# Fitting a nanobody to ribosomal protein eL27

The starting design is a nanobody that lies against large ribosomal subunit protein eL27 of Caenorhabditis elegans, using all three CDR loops and part of its framework. Every structure and binding effect described here is computed, and none is measured.

Target sequence: MGKIMKPGKVVLVLRGKYAGRKAVVVKQQDEGVSDRTYPHAIIAGIDRYPLKVTKDMGKKKIEKRNKLKPFLKVVSYTHLLPTRYSVDVAFDKTNINKEALKAPSKKRKALVEVKSKFEERYKTGKNKWFFTKLRF

Starting design: QVQLQESGGGLVQAGGSLRLSCAASERIVRFAAMGWYRQAPGKEREFVATIIRGMPPYYADSVKGRFTISRDNAKNTVYLQMNSLKPEDTAVYYCAALFRYRGKVKGYWGQGTQVTVSS

Predicted complex (target, then binder):
């Protein structure tokens, strides 16, 4: 069977603070481990989406609107809805892992990497659906 | 107090068809995304299909070509048409959805409906 929760898969979050947000799978764990006995994944998502920019905006306004607020979370597969999209972004697993998410300073460092990589992709115009708020 | 209710499950012979429905218990005028999951005895819950507003449907490989997910916007209902059923499709089928209700986005889950495919 194909494994749908592969790194880079775009998912929708179904539960919790980030319900309705778009995220990508960073690392899947198809089997339970000591701290979580069910299938789960580390996901990197967008809490505050970047804003639309136009040619008429000044450089300072464009830079402000290109910014986003990321999140990192460990989530059960049953709280994730897979989409057909993937984002080809490589994350440093020594920086972004379950242990880092348990320590506030390490989590802040991990979020810096996520923010940087997502903003770079947004500025190049790639993965437009991922960087757009889900419509209801 | 929003609930999702699945219906349309039952017993069917291999090669047969069933149509599952998932409807909200309260007035939900619009959903952004809905999906079907299934869980066979002794196995983990697995993804089946997703329908997202403004996008083509997306399917797990094991059901592609046999199952069709669709929605009726007037009834706020999503369907799963299951054709060419196999014994390995036997499972409890669950609906999940993302809705905006009273200005808040929440994920809602159904209670499940049993599908049994006999050989």
């Amino acid at each position: 069977m194909g494994k749908i929760m592969k790194p880079g898969k775009v998912v929708l979050v179904l539960r919790g603070k980030y319900a309705g947000r778009k995220a990508v799978v960073v690392k899947q764990q198809d089997e339970g481990v000591s701290d979580r006995t069910y299938p789960h994944a580390i996901i990197a998502g967008i809490d505050r989406y970047p804003l639309k920019v136009t040619k008429d905006m000044g450089k300072k306004k464009i830079e402000k609107r290109n910014k986003l607020k990321p999140f990192l979370k460990v989530v059960s597969y049953t709280h994730l809805l897979p989409t057909r999209y993937s984002v080809d972004v490589a994350f440093d697993k020594t920086n972004i892992n379950k242990e880092a998410l348990k320590a506030p300073s390490k989590k802040r460092k991990a979020l810096v990497e996520v923010k940087s990589k997502f903003e770079e992709r947004y500025k190049t115009g790639k993965n437009k659906w991922f960087f757009t708020k889900l419509r209801f | 107090q929003v609930q999702l209710q699945e219906s349309g499950g039952g017993l069917v012979q291999a090669g047969g068809s069933l149509r599952l429905s998932c409807a909200a218990s309260e007035r939900i005028v619009r959903f952004a995304a809905m999906g079907w999951y299934r869980q066979a005895p002794g196995k983990e819950r697995e993804f089946v299909a997703t329908i997202i507003r403004g996008m083509p449907p997306y399917y797990a490989d094991s059901v592609k070509g046999r199952f069709t997910i669709s929605r009726d916007n007037a009834k706020n209902t999503v369907y799963l048409q299951m054709n060419s059923l196999k014994p390995e499709d036997t499972a409890v089928y669950y609906c999940a959805a993302l809705f905006r209700y009273r200005g808040k986005v929440k994920g809602y889950w159904g209670q499940g409906t049993q599908v049994t495919v006999s050989s």

Numbering runs sequentially along each chain, with no antibody scheme. Residues from all three loops gather around the target's C-terminal Phe136. CDR2 covers the target stretch from Leu81 to Tyr85, along with Trp129, while CDR3 meets target Leu12, Leu14 and Gly20. The framework extends the interface to target Ile4, Pro39 and Thr78. Each mutant is compared with the working design, the best one so far.

## Ala32→Ile

Problem. Binder Ala32, in CDR1, rests against target Leu134 and Phe136. How does isoleucine fare beside this hydrophobic pair?

Solution. The edit is computed to be unfavorable. Isoleucine reaches the same two residues, while binder Met55 loses contact with target Arg84 and Trp129. A branched side chain here may nudge the binder out of position, and alanine stays.

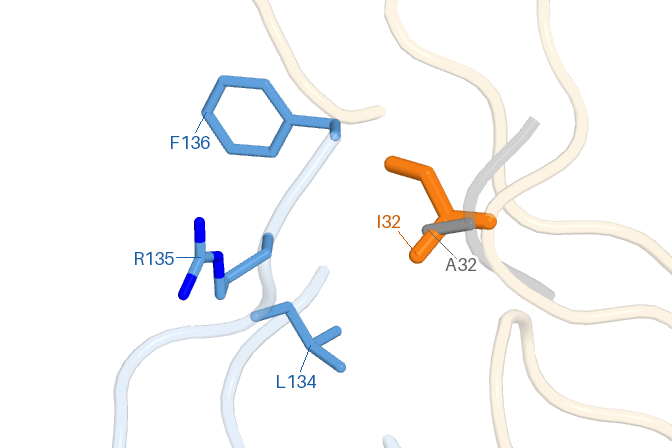
Ala32→Ile, with the old side chain in gray, the new one in orange, and target Leu134, Arg135 and Phe136 in blue. Dashes in these pictures mark polar contacts in a single prediction; the discussion ignores those that don't recur across predictions.

## Gly35→Met, Arg53→Trp and Leu98→Thr

Problem. Gly35 in CDR1 grazes target Leu81, Arg53 in CDR2 lies on target Phe136, and Leu98 in CDR3 meets target Leu12, Leu14 and Gly20. What happens when all three change?

Solution. This mutant is expected to be a far weaker binder and is dropped. It cannot be placed reliably on the target. Threonine may cover the hydrophobic patch poorly, or the added bulk elsewhere may clash, but the effects cannot be separated.

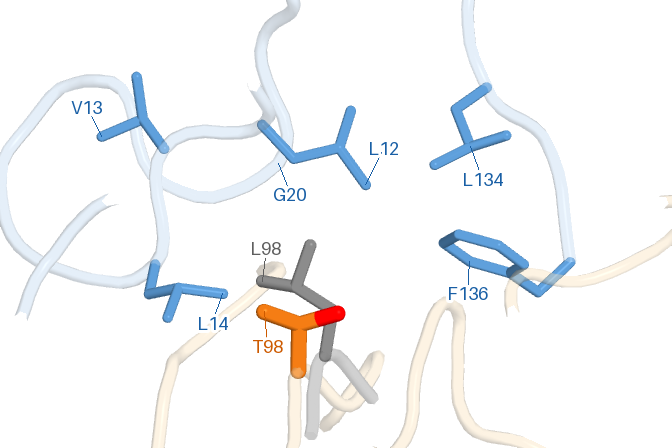
Leu98→Thr, with target Leu12, Leu14, Gly20 and Phe136.

## Phe99→Trp

Problem. Phe99 in CDR3 only brushes target Phe136. What does a larger ring do?

Solution. Predicted binding is about the same, so phenylalanine remains. Tryptophan is just as marginal a contact, which suggests that its extra surface goes unused.

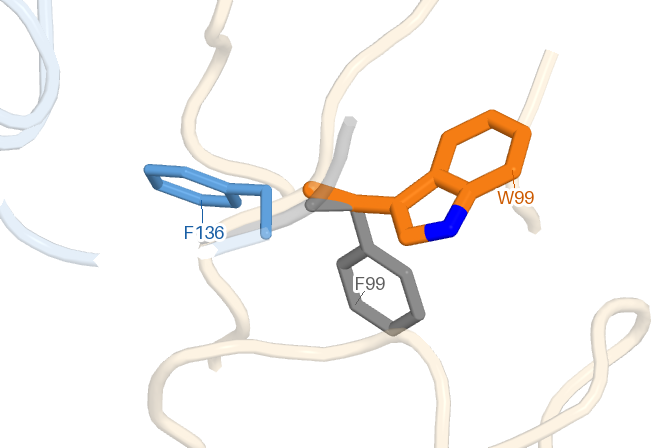
Phe99→Trp beside target Phe136.

## Gly107→Phe

Problem. Gly107 in CDR3 forms a hydrogen bond with target Leu14, backbone to backbone. What follows from giving it an aromatic side chain?

Solution. A weaker binder is expected, and glycine is kept. Phenylalanine leans on target Leu14, and its backbone now bonds to target Arg15 instead. Binder Tyr37 also loses its hydrogen bond to the backbone of target Leu80, so making room for the ring probably disturbs the wider fit.

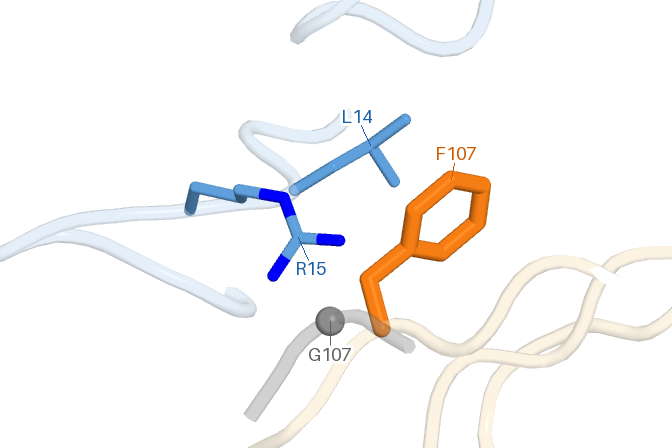
Gly107→Phe with target Leu14 and Arg15.

## Tyr58→Gln

Problem. Tyr58 in CDR2 lies across target Ile4, Pro82, Thr83 and Arg84, and hydrogen-bonds to target Lys9. How does glutamine, polar but without a ring, compare?

Solution. It is computed to be unfavorable, so tyrosine stays. Glutamine holds only target Ile4 and Thr83, and binder Thr50 loses its contacts with target Leu81 and Pro82. The broad ring likely fills this surface better than a narrow chain.

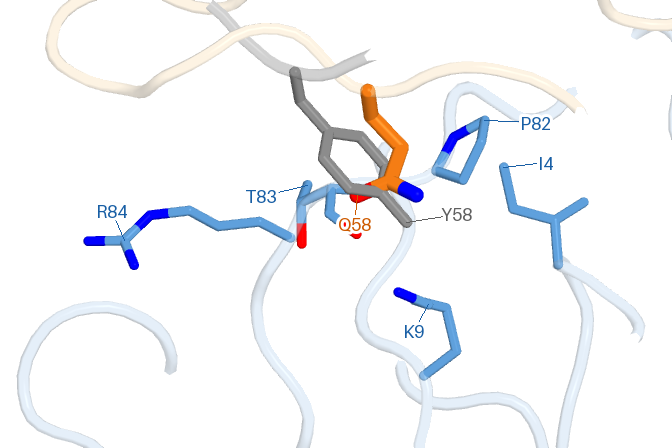
Tyr58→Gln among target Ile4, Lys9, Pro82, Thr83 and Arg84.

## Met55→Glu

Problem. Met55 in CDR2 touches target Arg84, Tyr85 and Trp129. What happens with a negatively charged side chain of similar length?

Solution. The edit is computed to be favorable, and Glu55 enters the working design. It forms a salt bridge with target Arg84 and hydrogen-bonds to target Tyr85 and Trp129 while still resting against both. It may sit better against these rings than methionine does, though this comparison does not establish that the charge is responsible.

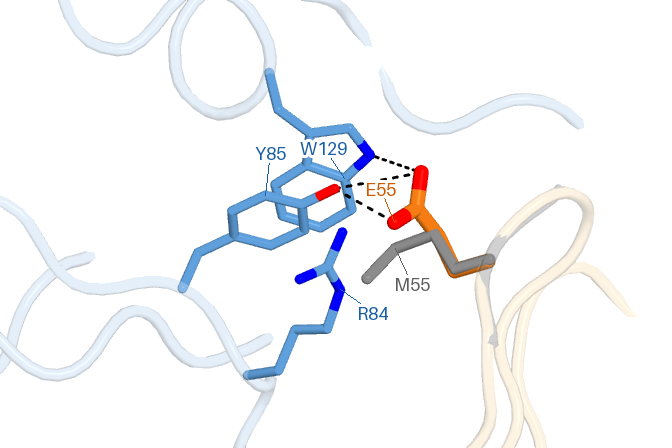
Met55→Glu with target Arg84, Tyr85 and Trp129.

## Tyr58→Phe

Problem. Binder Tyr58 still bonds to target Lys9 and covers target Ile4, Pro82, Thr83 and Arg84. What if only its hydroxyl is removed?

Solution. The change is computed to be about neutral, and tyrosine is retained. Phenylalanine gives up the hydrogen bond but preserves the packing. Read alongside glutamine, this suggests that the ring matters more than the hydroxyl.

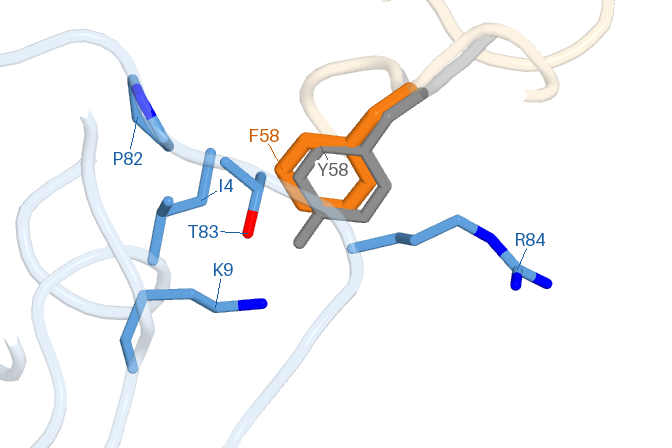
Tyr58→Phe among target Ile4, Lys9, Pro82, Thr83 and Arg84.

## Arg30→Met, Ile52→Asp, Pro56→Gln and Leu98→Gln

Problem. Arg30 in CDR1 bonds to the backbone of target Phe136. In CDR2, Ile52 contacts target Leu12, Thr83 and Trp129, and Pro56 meets target Arg84. Binder Leu98 spans target Leu12, Leu14, Gly20 and Phe136. How do the four replacements fare together?

Solution. They are computed to be strongly unfavorable and are discarded. No trustworthy bound arrangement emerges. Burying aspartate and glutamine against hydrophobic residues is a plausible cost, although no single edit can be blamed.

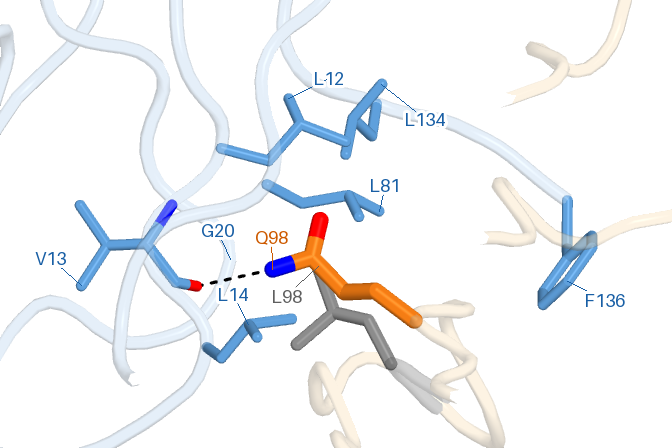
Leu98→Gln, with target Leu12, Leu14, Gly20 and Phe136.

## Met34→Ala, Arg100→Leu and Val105→Ile

Problem. Met34 in CDR1 has no lasting target contact, while Arg100 and Val105 in CDR3 both touch target Phe136. What comes of trimming the first and making the others more hydrophobic?

Solution. A slightly stronger binder is expected, and all three edits carry forward. Binder Leu100 and Ile105 remain against target Phe136, Ala34 grazes target Leu81, and Thr50 regains contact with that leucine. Nonpolar neighbors may suit the phenyl ring, but the small gain belongs to the group.

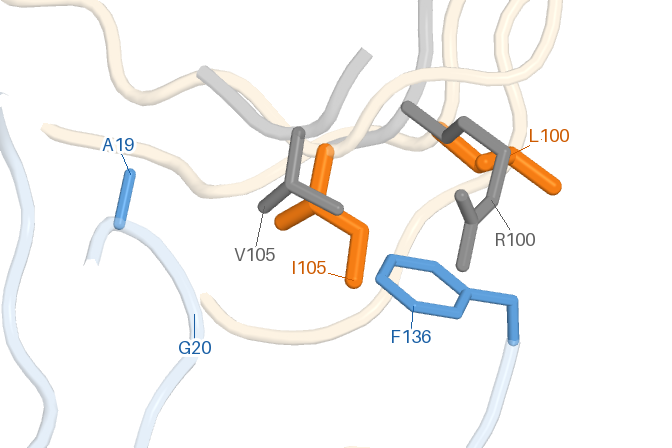
Val105→Ile and Arg100→Leu with target Ala19, Gly20 and Phe136.

## Ala32→Trp

Problem. Binder Ala32 still sits against target Leu134 and Phe136. How does a large aromatic side chain do here?

Solution. The mutant is expected to be a weaker binder and is set aside. Tryptophan adds packing against target Arg135 and a hydrogen bond to its backbone. However, binder Arg53 leaves target Phe136, and binder Thr50 and Glu55 also lose contacts. As with isoleucine, the bulk seems to displace neighbors.

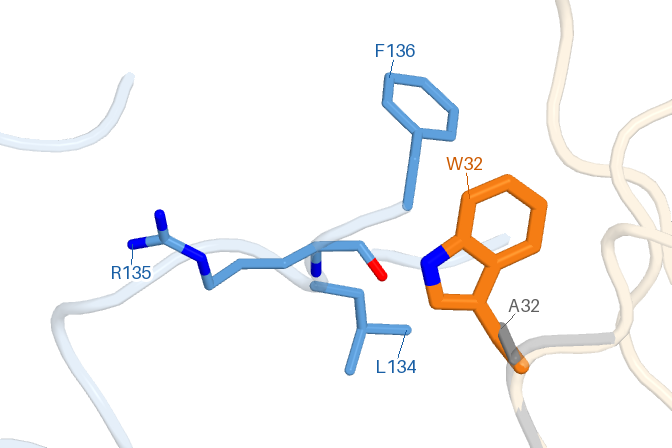
Ala32→Trp with target Leu134, Arg135 and Phe136.

## Ala32→Glu

Problem. What if the same alanine, beside target Leu134 and Phe136, becomes glutamate?

Solution. Computed binding hardly moves, and alanine stays. Glutamate keeps both contacts, while binder Arg30 gains packing against target Arg135 and Phe136, and binder Arg53 loses the latter. A flexible chain may be easier to accommodate here than isoleucine or tryptophan.

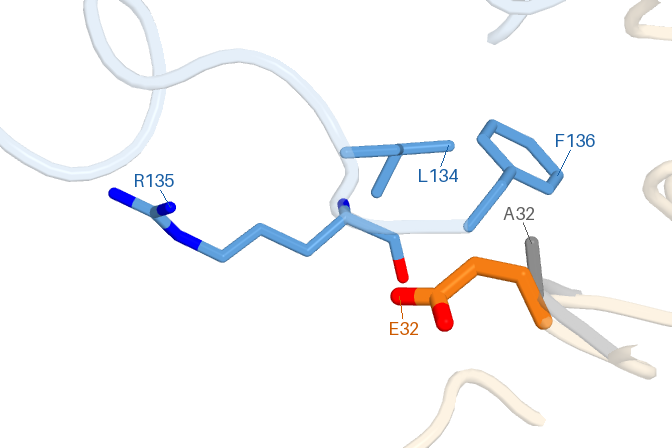
Ala32→Glu with target Leu134, Arg135 and Phe136.

## Tyr58→Asp

Problem. Binder Tyr58 contacts two positive target residues, Lys9 and Arg84, as well as Ile4, Pro82 and Thr83. How does a short acidic side chain fare?

Solution. Aspartate is computed to be unfavorable and is not adopted. It touches only target Arg84, and the binder shifts, with its Phe47 coming away from target Ile4. Complementary charge apparently cannot replace the ring.

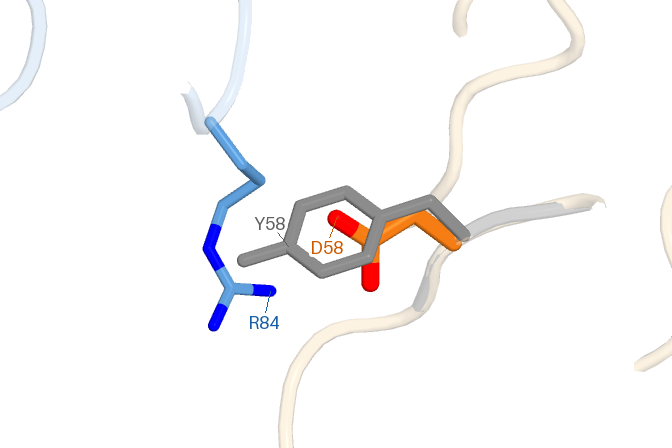
Tyr58→Asp with target Arg84, the old binder laid onto the new pose.

## Phe31→Trp

Problem. Phe31 in CDR1 makes a glancing contact with target Phe136. Does tryptophan change matters?

Solution. No clear difference in binding is predicted, so phenylalanine stays. Tryptophan merely skims target Arg135 and Phe136, probably too lightly to contribute.

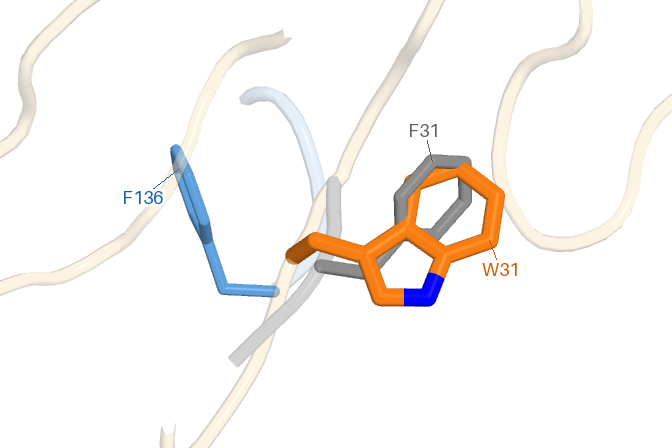
Phe31→Trp with target Phe136.

## Phe31→Trp, Lys104→Arg and Lys106→Arg

Problem. The same edit near target Phe136 now comes with changes to two CDR3 lysines, neither in sustained contact with the target. What does the combination do?

Solution. It is computed to be roughly neutral, and none of it is kept. Binder Trp31 remains peripheral, Arg104 finds no stable partner, and Arg106 just brushes target Leu14. Preserving charge at the rim likely changes little.

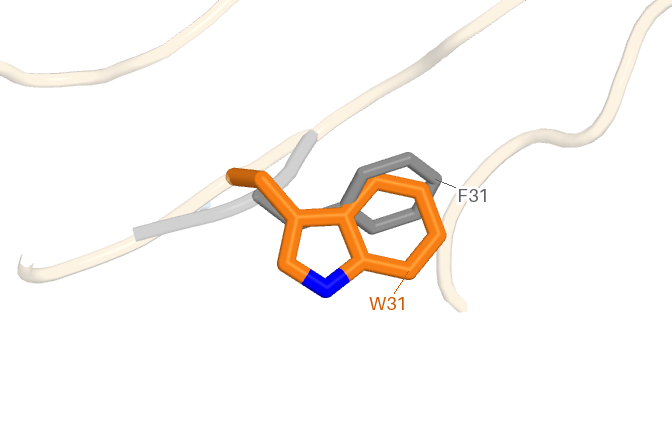
Phe31→Trp, with no target residue close enough to be drawn.

## Phe31→Leu

Problem. What if binder Phe31, at the edge of target Phe136, loses its ring instead?

Solution. Similar binding is expected, and the working design stands. Leucine makes the same faint contact. Some contacts lapse elsewhere, including the backbone bond from binder Gly107 to target Leu14, and it is unclear why this costs so little.

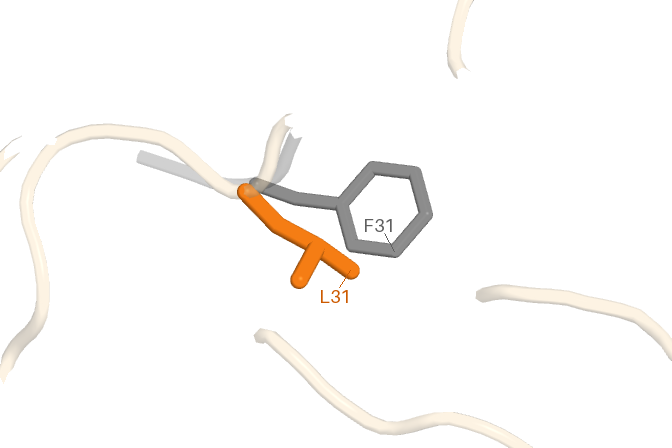
Phe31→Leu, with no target residue near enough to show.

## Ile52→Leu, Pro56→Asn and Gly107→Met

Problem. Binder Ile52 touches target Leu12, Thr83 and Trp129, Pro56 rests on target Arg84, and Gly107 bonds to the backbone of target Leu14. How does this trio of edits fare?

Solution. A far weaker binder is expected, so all three are dropped. Binder Leu52 keeps its partners, but Asn56 scarcely reaches target Arg84, and Met107 trades the backbone bond for packing. Binder Leu98 also loses target Leu12 and Gly20. Bulk at position 107 may again disturb the fit, and losing proline may loosen CDR2, but neither effect is isolated.

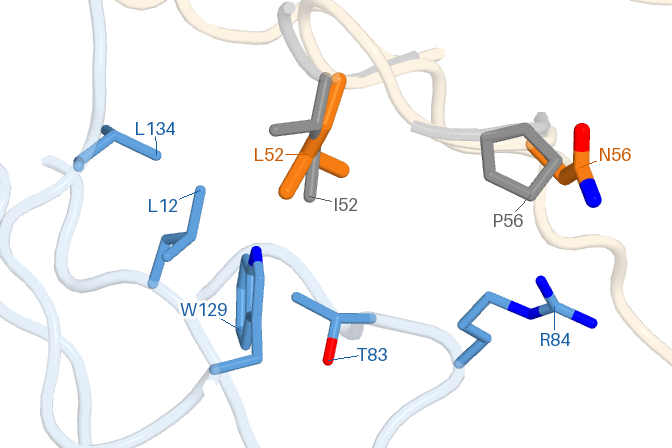
Ile52→Leu and Pro56→Asn with target Leu12, Thr83, Arg84 and Trp129.

## Glu55→Ile

Problem. Binder Glu55 has a salt bridge to target Arg84 and hydrogen bonds to target Tyr85 and Trp129. What happens with a purely hydrophobic side chain?

Solution. The edit is computed to be about neutral, and glutamate stays. Isoleucine lies against both rings, and the backbone of binder Pro57 gains a hydrogen bond to target Arg84. The salt bridge therefore looks dispensable, and fit against the rings may matter more.

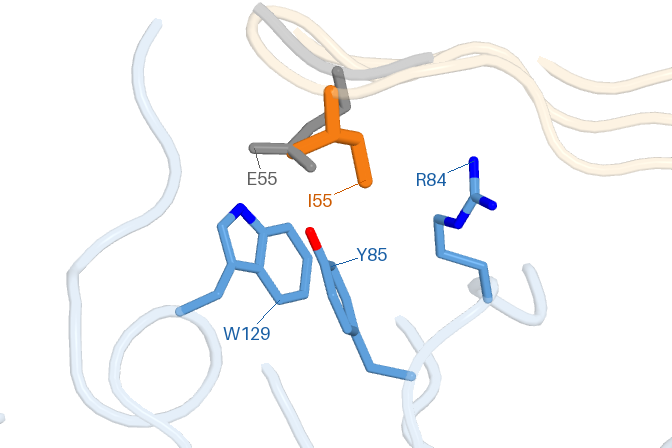
Glu55→Ile with target Arg84, Tyr85 and Trp129.

## Ala32→Gly, Ile52→Val, Phe99→Ile and Lys106→Arg

Problem. Binder Ala32 contacts target Leu134 and Phe136, and binder Ile52 contacts target Leu12, Thr83 and Trp129. In CDR3, Phe99 grazes target Phe136 and Lys106 has no regular partner. What comes of shrinking the first three and exchanging the last?

Solution. Together they are computed to be favorable, and all four join the working design. Each new residue touches the target only lightly, and the Glu55 salt bridge lapses, but binder Leu98 gains packing against target Leu134 and Phe136. Smaller side chains may let that leucine settle closer, though no edit can be credited alone.

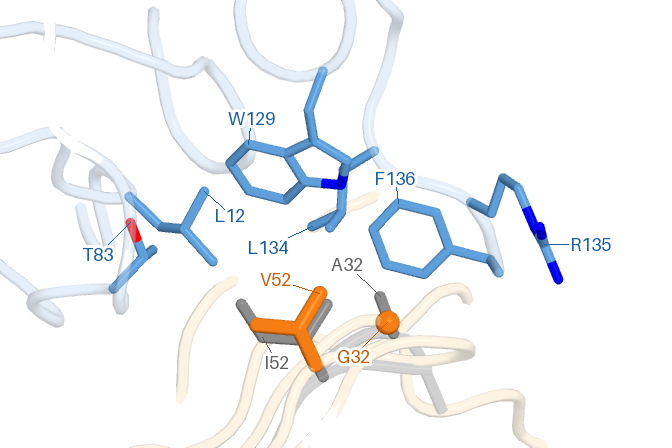
Ile52→Val and Ala32→Gly with target Leu12, Trp129, Leu134 and Phe136.

## The final design and what the target wants

This last mutant is the best overall and is expected to be a far stronger binder than the start. It carries Ala32→Gly, Met34→Ala, Ile52→Val, Met55→Glu, Phe99→Ile, Arg100→Leu, Val105→Ile and Lys106→Arg.

Final design: QVQLQESGGGLVQAGGSLRLSCAASERIVRFGAAGWYRQAPGKEREFVATIVRGEPPYYADSVKGRFTISRDNAKNTVYLQMNSLKPEDTAVYYCAALILYRGKIRGYWGQGTQVTVSS

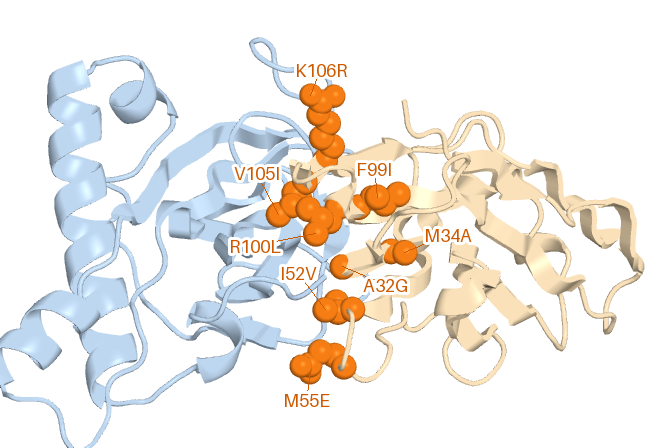
The final complex, with the target in pale blue, the binder in pale orange and side chains that differ from the start as orange spheres.

The predictions favor a hydrophobic center, with binder Leu98 spanning target Leu12, Leu14, Gly20, Leu134 and Phe136, and binder Leu100 and Ile105 beside that terminal ring. They favor an aromatic residue at binder position 58, over target Pro82 to Arg84, and glutamate or isoleucine at 55, against target Tyr85 and Trp129. Binder Tyr37, Thr50, Gly107 and Trp109 supply hydrogen bonds to the target backbone.

Small residues at binder positions 32 and 52 are favored as part of a combination, while positions 31 and 99 appear tolerant. The predictions argue against isoleucine or tryptophan at 32, bulk at 107 and loss of the ring at 58. Less certainly, since those edits come in groups, they also argue against polar side chains at 52 and 98.